# A minibinder on the helical face of a CheX-like domain

The surface this binder covers is largely helical, with exposed aromatic and aliphatic side chains beside a methionine-rich patch bordered by acidic residues. It belongs to a chemotaxis phosphatase CheX-like domain-containing protein from Paenibacillaceae. All structures and outcomes here are computed predictions, not measurements of binding.

Target sequence: MFDATRTNVNLMEAYMLNEFEVITKVGENVLKGYLGLNAQPLRQQEQQESYIGKDIGVIIQLVGQMDGQVICTMNLDTVKSLIGRMMGGLEIGQLDDMCWSALQEFGNWIVSGIAIELSELGIDVNITHPIIQEGFTIIHSRSKFMAVPISTEIGTVEIYISLEKNNQVAV

Starting binder, 79 residues: MEKVYRVLRALFDEYKDRQGPDELLRMFLRRVRFILKSEEEAREFRRELARRFGVEPSEEAFEEALEEYREFRERIRRR

Backbone model:
Amino acid sequence: MFDATRTNVNLMEAYMLNEFEVITKVGENVLKGYLGLNAQPLRQQEQQESYIGKDIGVIIQLVGQMDGQVICTMNLDTVKSLIGRMMGGLEIGQLDDMCWSALQEFGNWIVSGIAIELSELGIDVNITHPIIQEGFTIIHSRSKFMAVPISTEIGTVEIYISLEKNNQVAV
Amino acid sequence: MEKVYRVLRALFDEYKDRQGPDELLRMFLRRVRFILKSEEEAREFRRELARRFGVEPSEEAFEEALEEYREFRERIRRR
């Protein structure tokens, strides 16, 4: 339902998009459903001007009716535990190409879930190939990030999302 | 597993007009290679792709993809 009486219609409100709910639903589906982790999203609704990465991040762009990015970030020991669980319960010492591939596929699971939730709200986007962030990284965005930390027994997985309407869809 | 196939449905819709069944098989099998735990599950996955999406790769393409999967499983086993 659109509110035609306002000149500055917020596209997120028009599509009834709640970034926190989307992230928590998808995060729980992947962490609990695929990996069997006890995932507890922490309620934080503070938006941030910048993404400031932990030790490792997986960065995926969204392009379409809305443009933006999804970033999953974790400390190194949490990344190793996550990858080990994906490989059937191994201990991971050194991160190698197979480990990076596993982390990219984790990112793909998260962002694909988000794209599905957006599509169910009538928002169609394409996703890009995941990029791995290793080391200090700050990303600035015109739209603020919503950051949701999800606590698990292997550590915290933090998911950032930043979305902005496509200029070709301007009111 | 039903949530996995919802993700694969989205990929199918995105790529079905650009990729043939052999390429879709390779893409899908690579996407689930950390989820599938055995060659038997990979063979069942092939049957599910045909049933759910009508993706029917050639025998040659499947055997090549299965060999890649075996290699992937062997690398995991050696760790």

At the outset, binder helix 1 lies against the target's Asn29, Tyr34 and Ile116. Helix 2 meets the area around target Met86, Met87 and Glu105, and helix 4 rests on target Met98. Each step makes one or two swaps in the parent sequence, the best design so far.

## Helices 1 and 2 and the binder's tail

Step 1 combines Val7Asp and Glu14Leu in helix 1 and is predicted to stabilize the complex. Val7 leans on target Ile116, whereas Asp7 hydrogen-bonds to target Asn29 and Tyr34, whose amide and hydroxyl are natural donors for a carboxylate. Position 14 only grazes the target before and after. Elsewhere, binder Arg18 gains a hydrogen bond to target Asn126, and binder Phe34 reaches target Trp109. Asp7 offers the more visible explanation, but the swaps cannot be separated. Both enter the parent sequence.

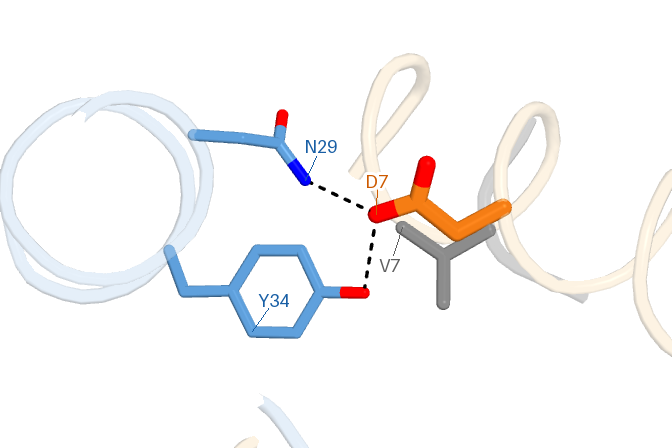
Val7Asp near target Asn29 and Tyr34, with the old binder laid onto the new pose, the old side chain gray, the new one orange and target residues blue. The close-ups each come from a single predicted structure, whose polar contacts are dashed; the text follows the consensus of the predictions, so the two can differ.

Step 2, Leu11Tyr in helix 1 with Arg31Ile in helix 2, is predicted to destabilize the complex. Tyr11 reaches target Ser112 and Ile116, where leucine has no steady contact. Ile31, however, keeps only a backbone hydrogen bond with target Trp109, giving up arginine's salt bridge to target Glu105 and hydrogen bond to Ser112. Losing that long, charged side chain may outweigh anything tyrosine adds. Neither swap is kept.

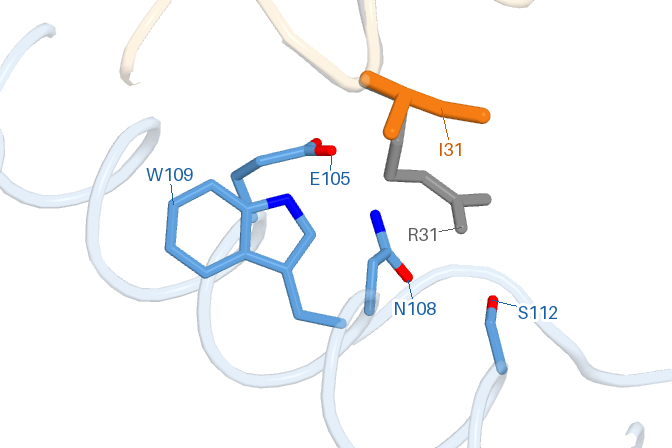
Arg31Ile beside target Glu105, Asn108, Trp109 and Ser112.

In step 3, Asp7Leu and Arg79His together are predicted to destabilize the complex. Leu7 trades the aspartate's hydrogen bonds for packing against target Tyr34, Trp109 and Ser112. At the binder's tail, His79 still touches target Leu90 but offers target Asp96 a hydrogen bond in place of a salt bridge. Either loss of polar pairing could be responsible, and the parent sequence stands.

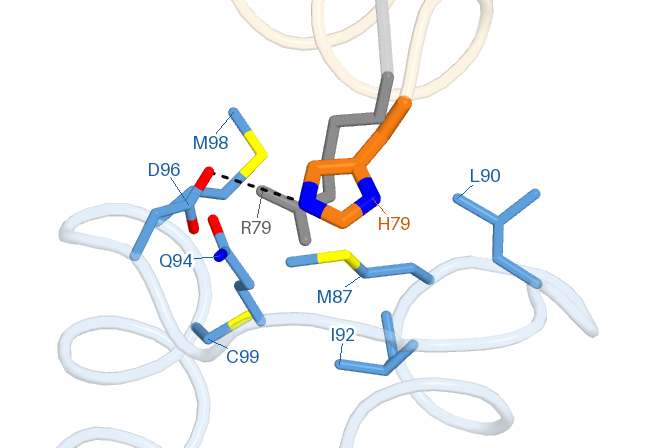
Arg79His among target residues including Leu90, Asp96 and Met98.

Step 4 makes Val32Phe in helix 2, and predicted stability is about unchanged. Valine has no lasting contact with the target, while the larger ring reaches target Tyr34. That added packing brings no clear benefit here, so the swap is not adopted.

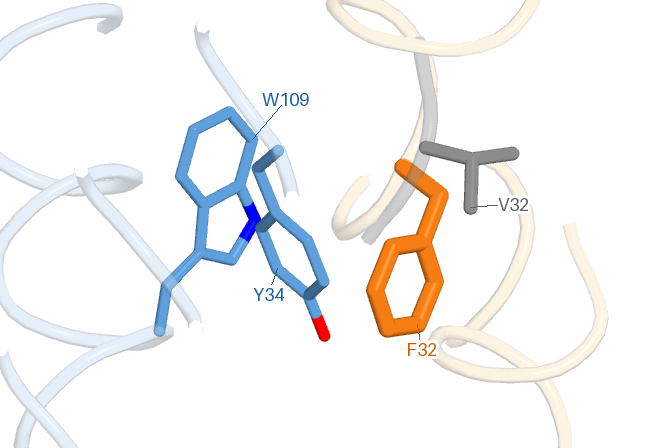
Val32Phe beside target Tyr34 and Trp109.

## The methionine patch

Step 5, Ile76Val in helix 4, is predicted to destabilize the complex. Isoleucine brushes target Met87 and Leu90, and valine, one carbon smaller, settles against target Met98. These contacts do not readily explain the loss. Ile76 stays.

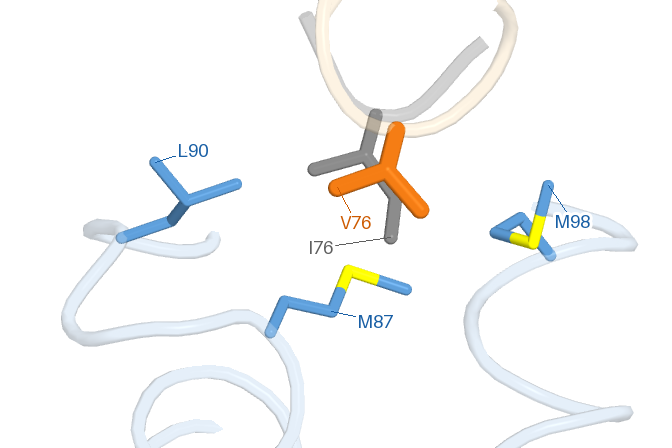
Ile76Val near target Met87, Leu90 and Met98.

Step 6 introduces Phe34Glu in helix 2 and is predicted to destabilize the complex severely. The binder's Phe34 nestles among target Met86, Met87, Ser101, Ala102, Glu105 and Trp109. With glutamate there, the binder cannot be placed reliably, so its new contacts are unknown. The likely cause is the loss of a large nonpolar ring, compounded by a negative charge in a greasy pocket beside target Glu105. The swap is discarded.

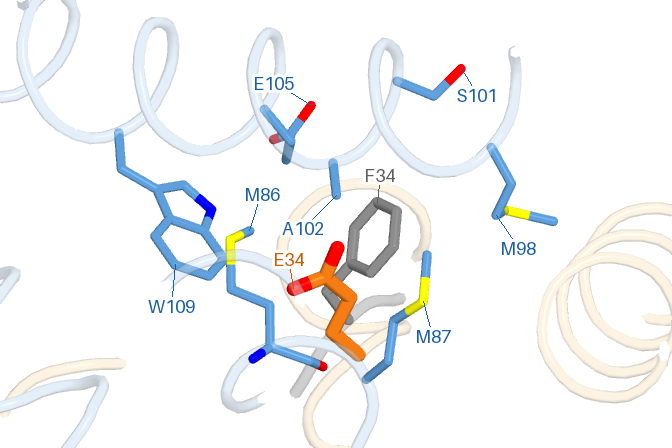
Phe34Glu, with the variant laid onto the earlier pose, among target residues including Met86, Met87, Glu105 and Trp109.

## Along helix 1 and around the rim

In step 7, Asp7Val with Leu11Ile is predicted to destabilize the complex strongly. Val7 rests on target Trp109 and Ile11 on target Ile116, but the hydrogen bonds to target Asn29 and Tyr34 disappear, and binder Phe34 loses touch with Trp109. Together with step 3, this suggests that nonpolar packing is a poor substitute for Asp7's bonds, although the branched Ile11 may share the blame. Both swaps are dropped.

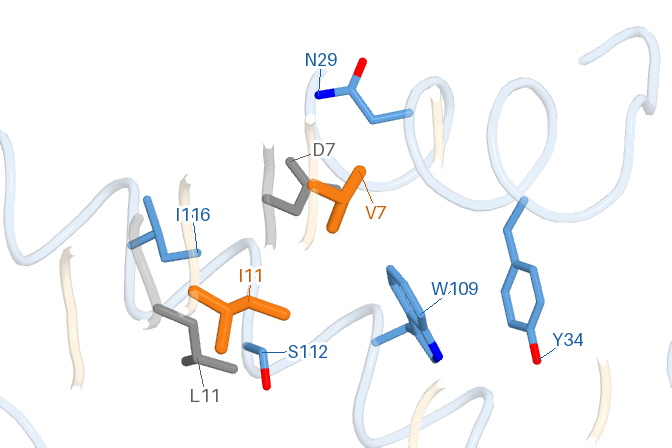
Asp7Val and Leu11Ile with target Asn29, Tyr34, Trp109, Ser112 and Ile116.

Step 8 reverses a charge in helix 4 with Arg75Glu, which is predicted to leave the complex about as stable as before. The salt bridge to target Asp97 is lost, yet glutamate lies against target Met98 as arginine does. Salt bridges at a rim often contribute little because water competes for both partners, which may be the case here. The parent sequence keeps Arg75.

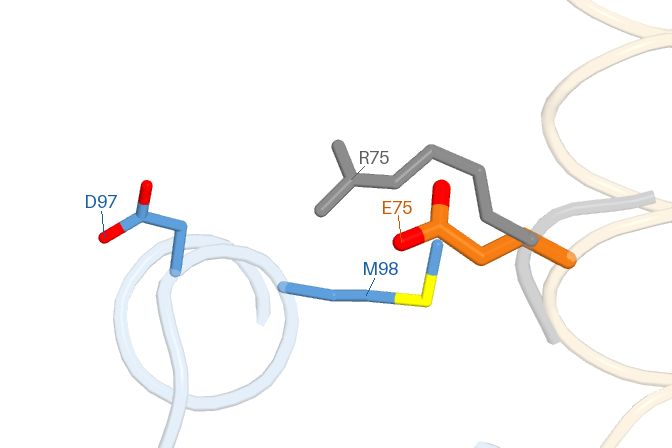
Arg75Glu beside target Asp97 and Met98.

Step 9, Arg18Leu in helix 1, has no appreciable effect on predicted stability. Arginine's hydrogen bond to target Asn126 goes, and leucine finds no steady partner. That bond appears dispensable in this parent sequence, but with nothing gained, Arg18 remains.

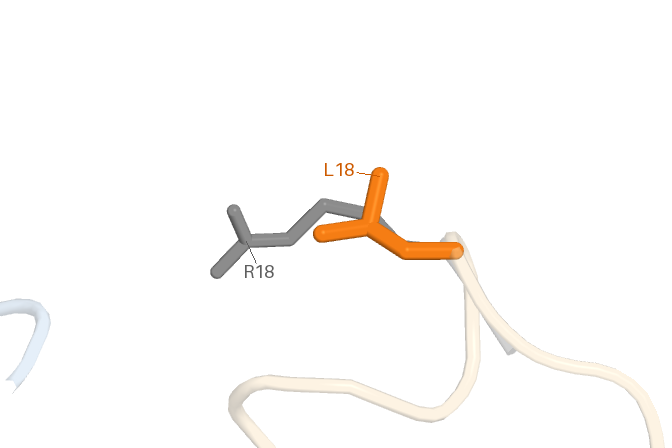
Arg18Leu, with the old binder laid onto the new pose and no target residue near enough to draw.

Step 10 places Lys3Asn near the start of helix 1 and is predicted to stabilize the complex. Lysine lies against target Gly33, while the shorter, neutral asparagine only skims target Asn29, Gly33 and Tyr34. Binder Arg6 gains a hydrogen bond to target Asn29, but binder Arg31 loses its salt bridge to target Glu105 and its packing against Trp109. A compact side chain may fit this edge more easily, though the mixed contacts leave the cause open. Asn3 is carried forward.

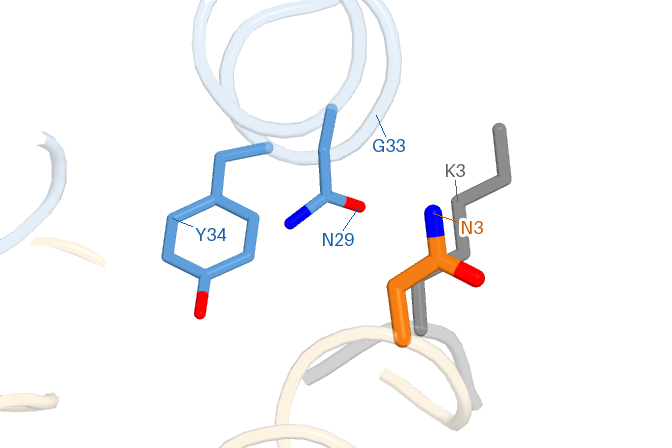
Lys3Asn near target Asn29, Gly33 and Tyr34.

## The binder's body and the target's aromatic pair

In step 11, Phe62Lys in helix 4 is predicted to stabilize the complex. Neither side chain has a steady contact with the target, and elsewhere binder Arg31 and Arg33 lose hydrogen bonds to the target's Asn108 backbone and Ser101, respectively. The contacts do not account for the gain, which might arise within the binder's own fold. Lys62 joins the parent sequence.

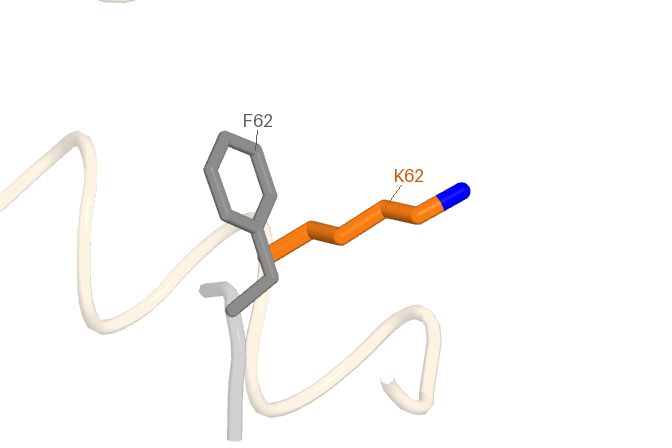
Phe62Lys, with no target residue close enough to be shown.

Step 12 pairs Asn3Phe with Ile35Met, in the loop after helix 2, and is predicted to destabilize the complex. In the current parent sequence, Asn3 hydrogen-bonds to target Asn29. A phenyl ring cannot do so and lies on target Gly33, as the earlier lysine does. Met35 keeps isoleucine's partners, target Tyr34 and Trp109. The result fits a preference for a small polar residue at position 3, although methionine's flexibility could also carry a cost. Neither swap is retained.

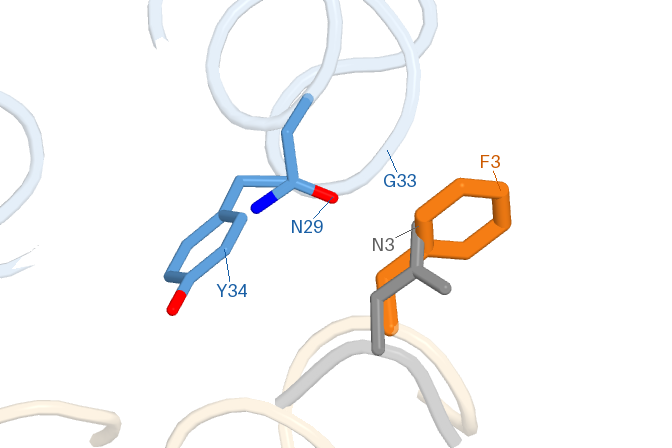
Asn3Phe beside target Asn29, Gly33 and Tyr34.

Step 13, Val32Phe together with Arg46Tyr in helix 3, is predicted to stabilize the complex greatly. Unlike valine, Phe32 meets both target Tyr34 and Trp109, whose broad rings suit an aromatic partner. Position 46 makes no steady target contact in either form. Helix 1 loses the bond from Asn3 to target Asn29 but engages further along: Leu14 meets target Ser119, Tyr15 hydrogen-bonds to the backbone of target Val125, and Arg18 forms a salt bridge with target Asp124. Since Val32Phe alone is neutral in step 4, the gain may come from Tyr46, from the pair, or from Phe32 acting in a changed parent sequence. Both swaps are kept.

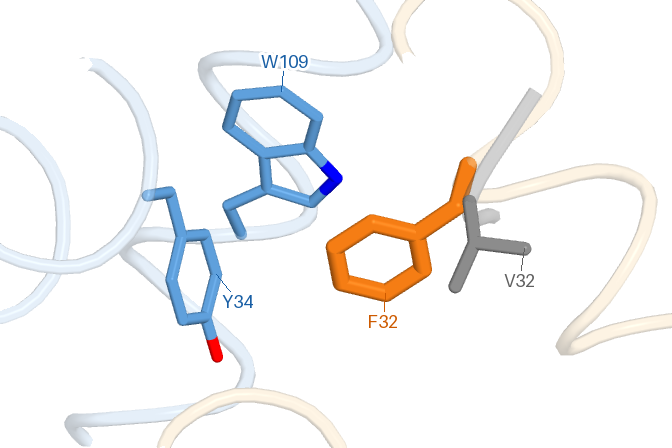
Val32Phe with target Tyr34 and Trp109.

## Helix 1, from target Tyr34 to the neighboring strand

In step 14, Val4Leu and Arg18Ile are predicted to destabilize the complex sharply. Leu4 touches target Tyr34 just as valine does. Ile18 loses both the salt bridge to target Asp124 and the hydrogen bond to Asn126, and binder Arg6 lets go of target Asn29. Arg18 may matter more than in step 9 now that it has an acidic partner, but the bulkier Leu4 could also be shifting the helix. The parent sequence is unchanged.

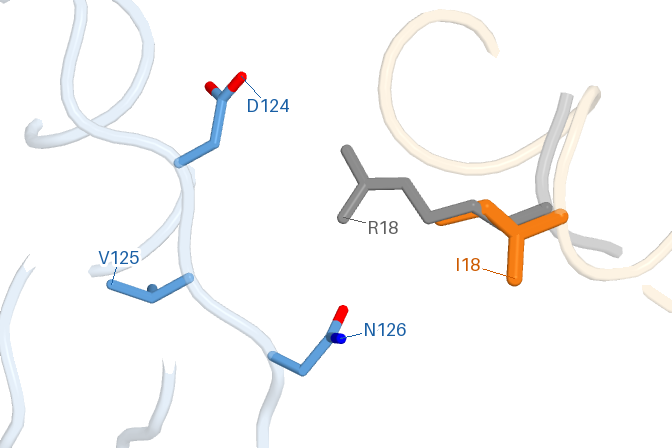
Arg18Ile near target Asp124, Val125 and Asn126.

Step 15, Leu11Phe, is predicted to destabilize the complex by a wide margin. Leu11 now sits against target Ser112 and Ile116, and phenylalanine keeps both while adding target Tyr34. Binder Asn3 gains contacts with target Gly33 and Tyr34, but binder Leu14, Tyr15 and Arg18 lose their links to target Ser119, Val125 and Asp124. The ring seems to tilt helix 1 away from the strand, and the swap is rejected.

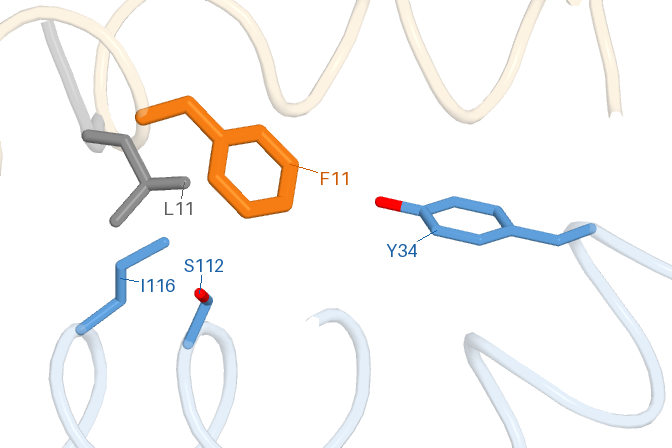
Leu11Phe among target Tyr34, Ser112 and Ile116.

## The interface as a whole

The best design overall comes from step 13. It carries Lys3Asn, Val7Asp, Glu14Leu, Val32Phe, Arg46Tyr and Phe62Lys, and is predicted to form a far more stable complex than the starting binder, with a confidently modelled interface.

Final binder: MENVYRDLRALFDLYKDRQGPDELLRMFLRRFRFILKSEEEAREFYRELARRFGVEPSEEAKEEALEEYREFRERIRRR

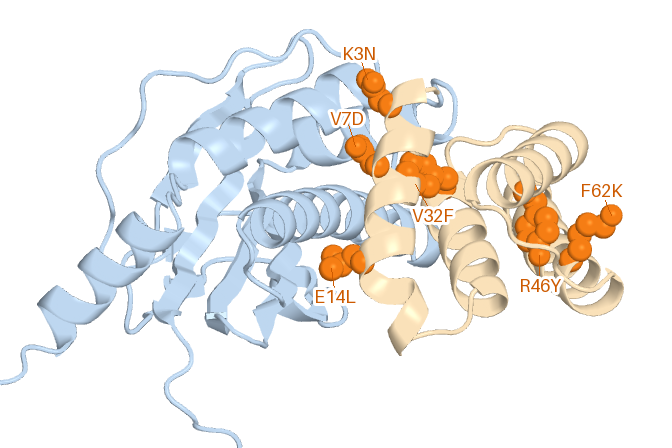
The whole final complex, with the target pale blue, the binder pale orange and side chains that differ from the start as orange spheres.

The predictions favor a binder with a nonpolar center flanked by well-matched polar groups. In helix 2, that means phenylalanine at 34 for the target's methionine patch, probably arginine at 31 for target Glu105 and Ser112, and an aromatic ring at 32 for target Tyr34 and Trp109, though its benefit appears only alongside binder Tyr46. In helix 1, they favor a small polar residue at 3, aspartate at 7 for target Asn29 and Tyr34, leucine at 11, and arginine at 18 once it can reach target Asp124. The support for positions 7, 18 and 31 comes from paired swaps. In helix 4, isoleucine is preferred to valine at 76 and lysine to phenylalanine at 62, while 75 tolerates either charge.

The predictions argue against an acidic residue at binder position 34, a nonpolar one at 7, and bulky rings at 11 or, less certainly, at 3. On this surface, extra packing is not expected to help when it displaces polar contacts along helix 1.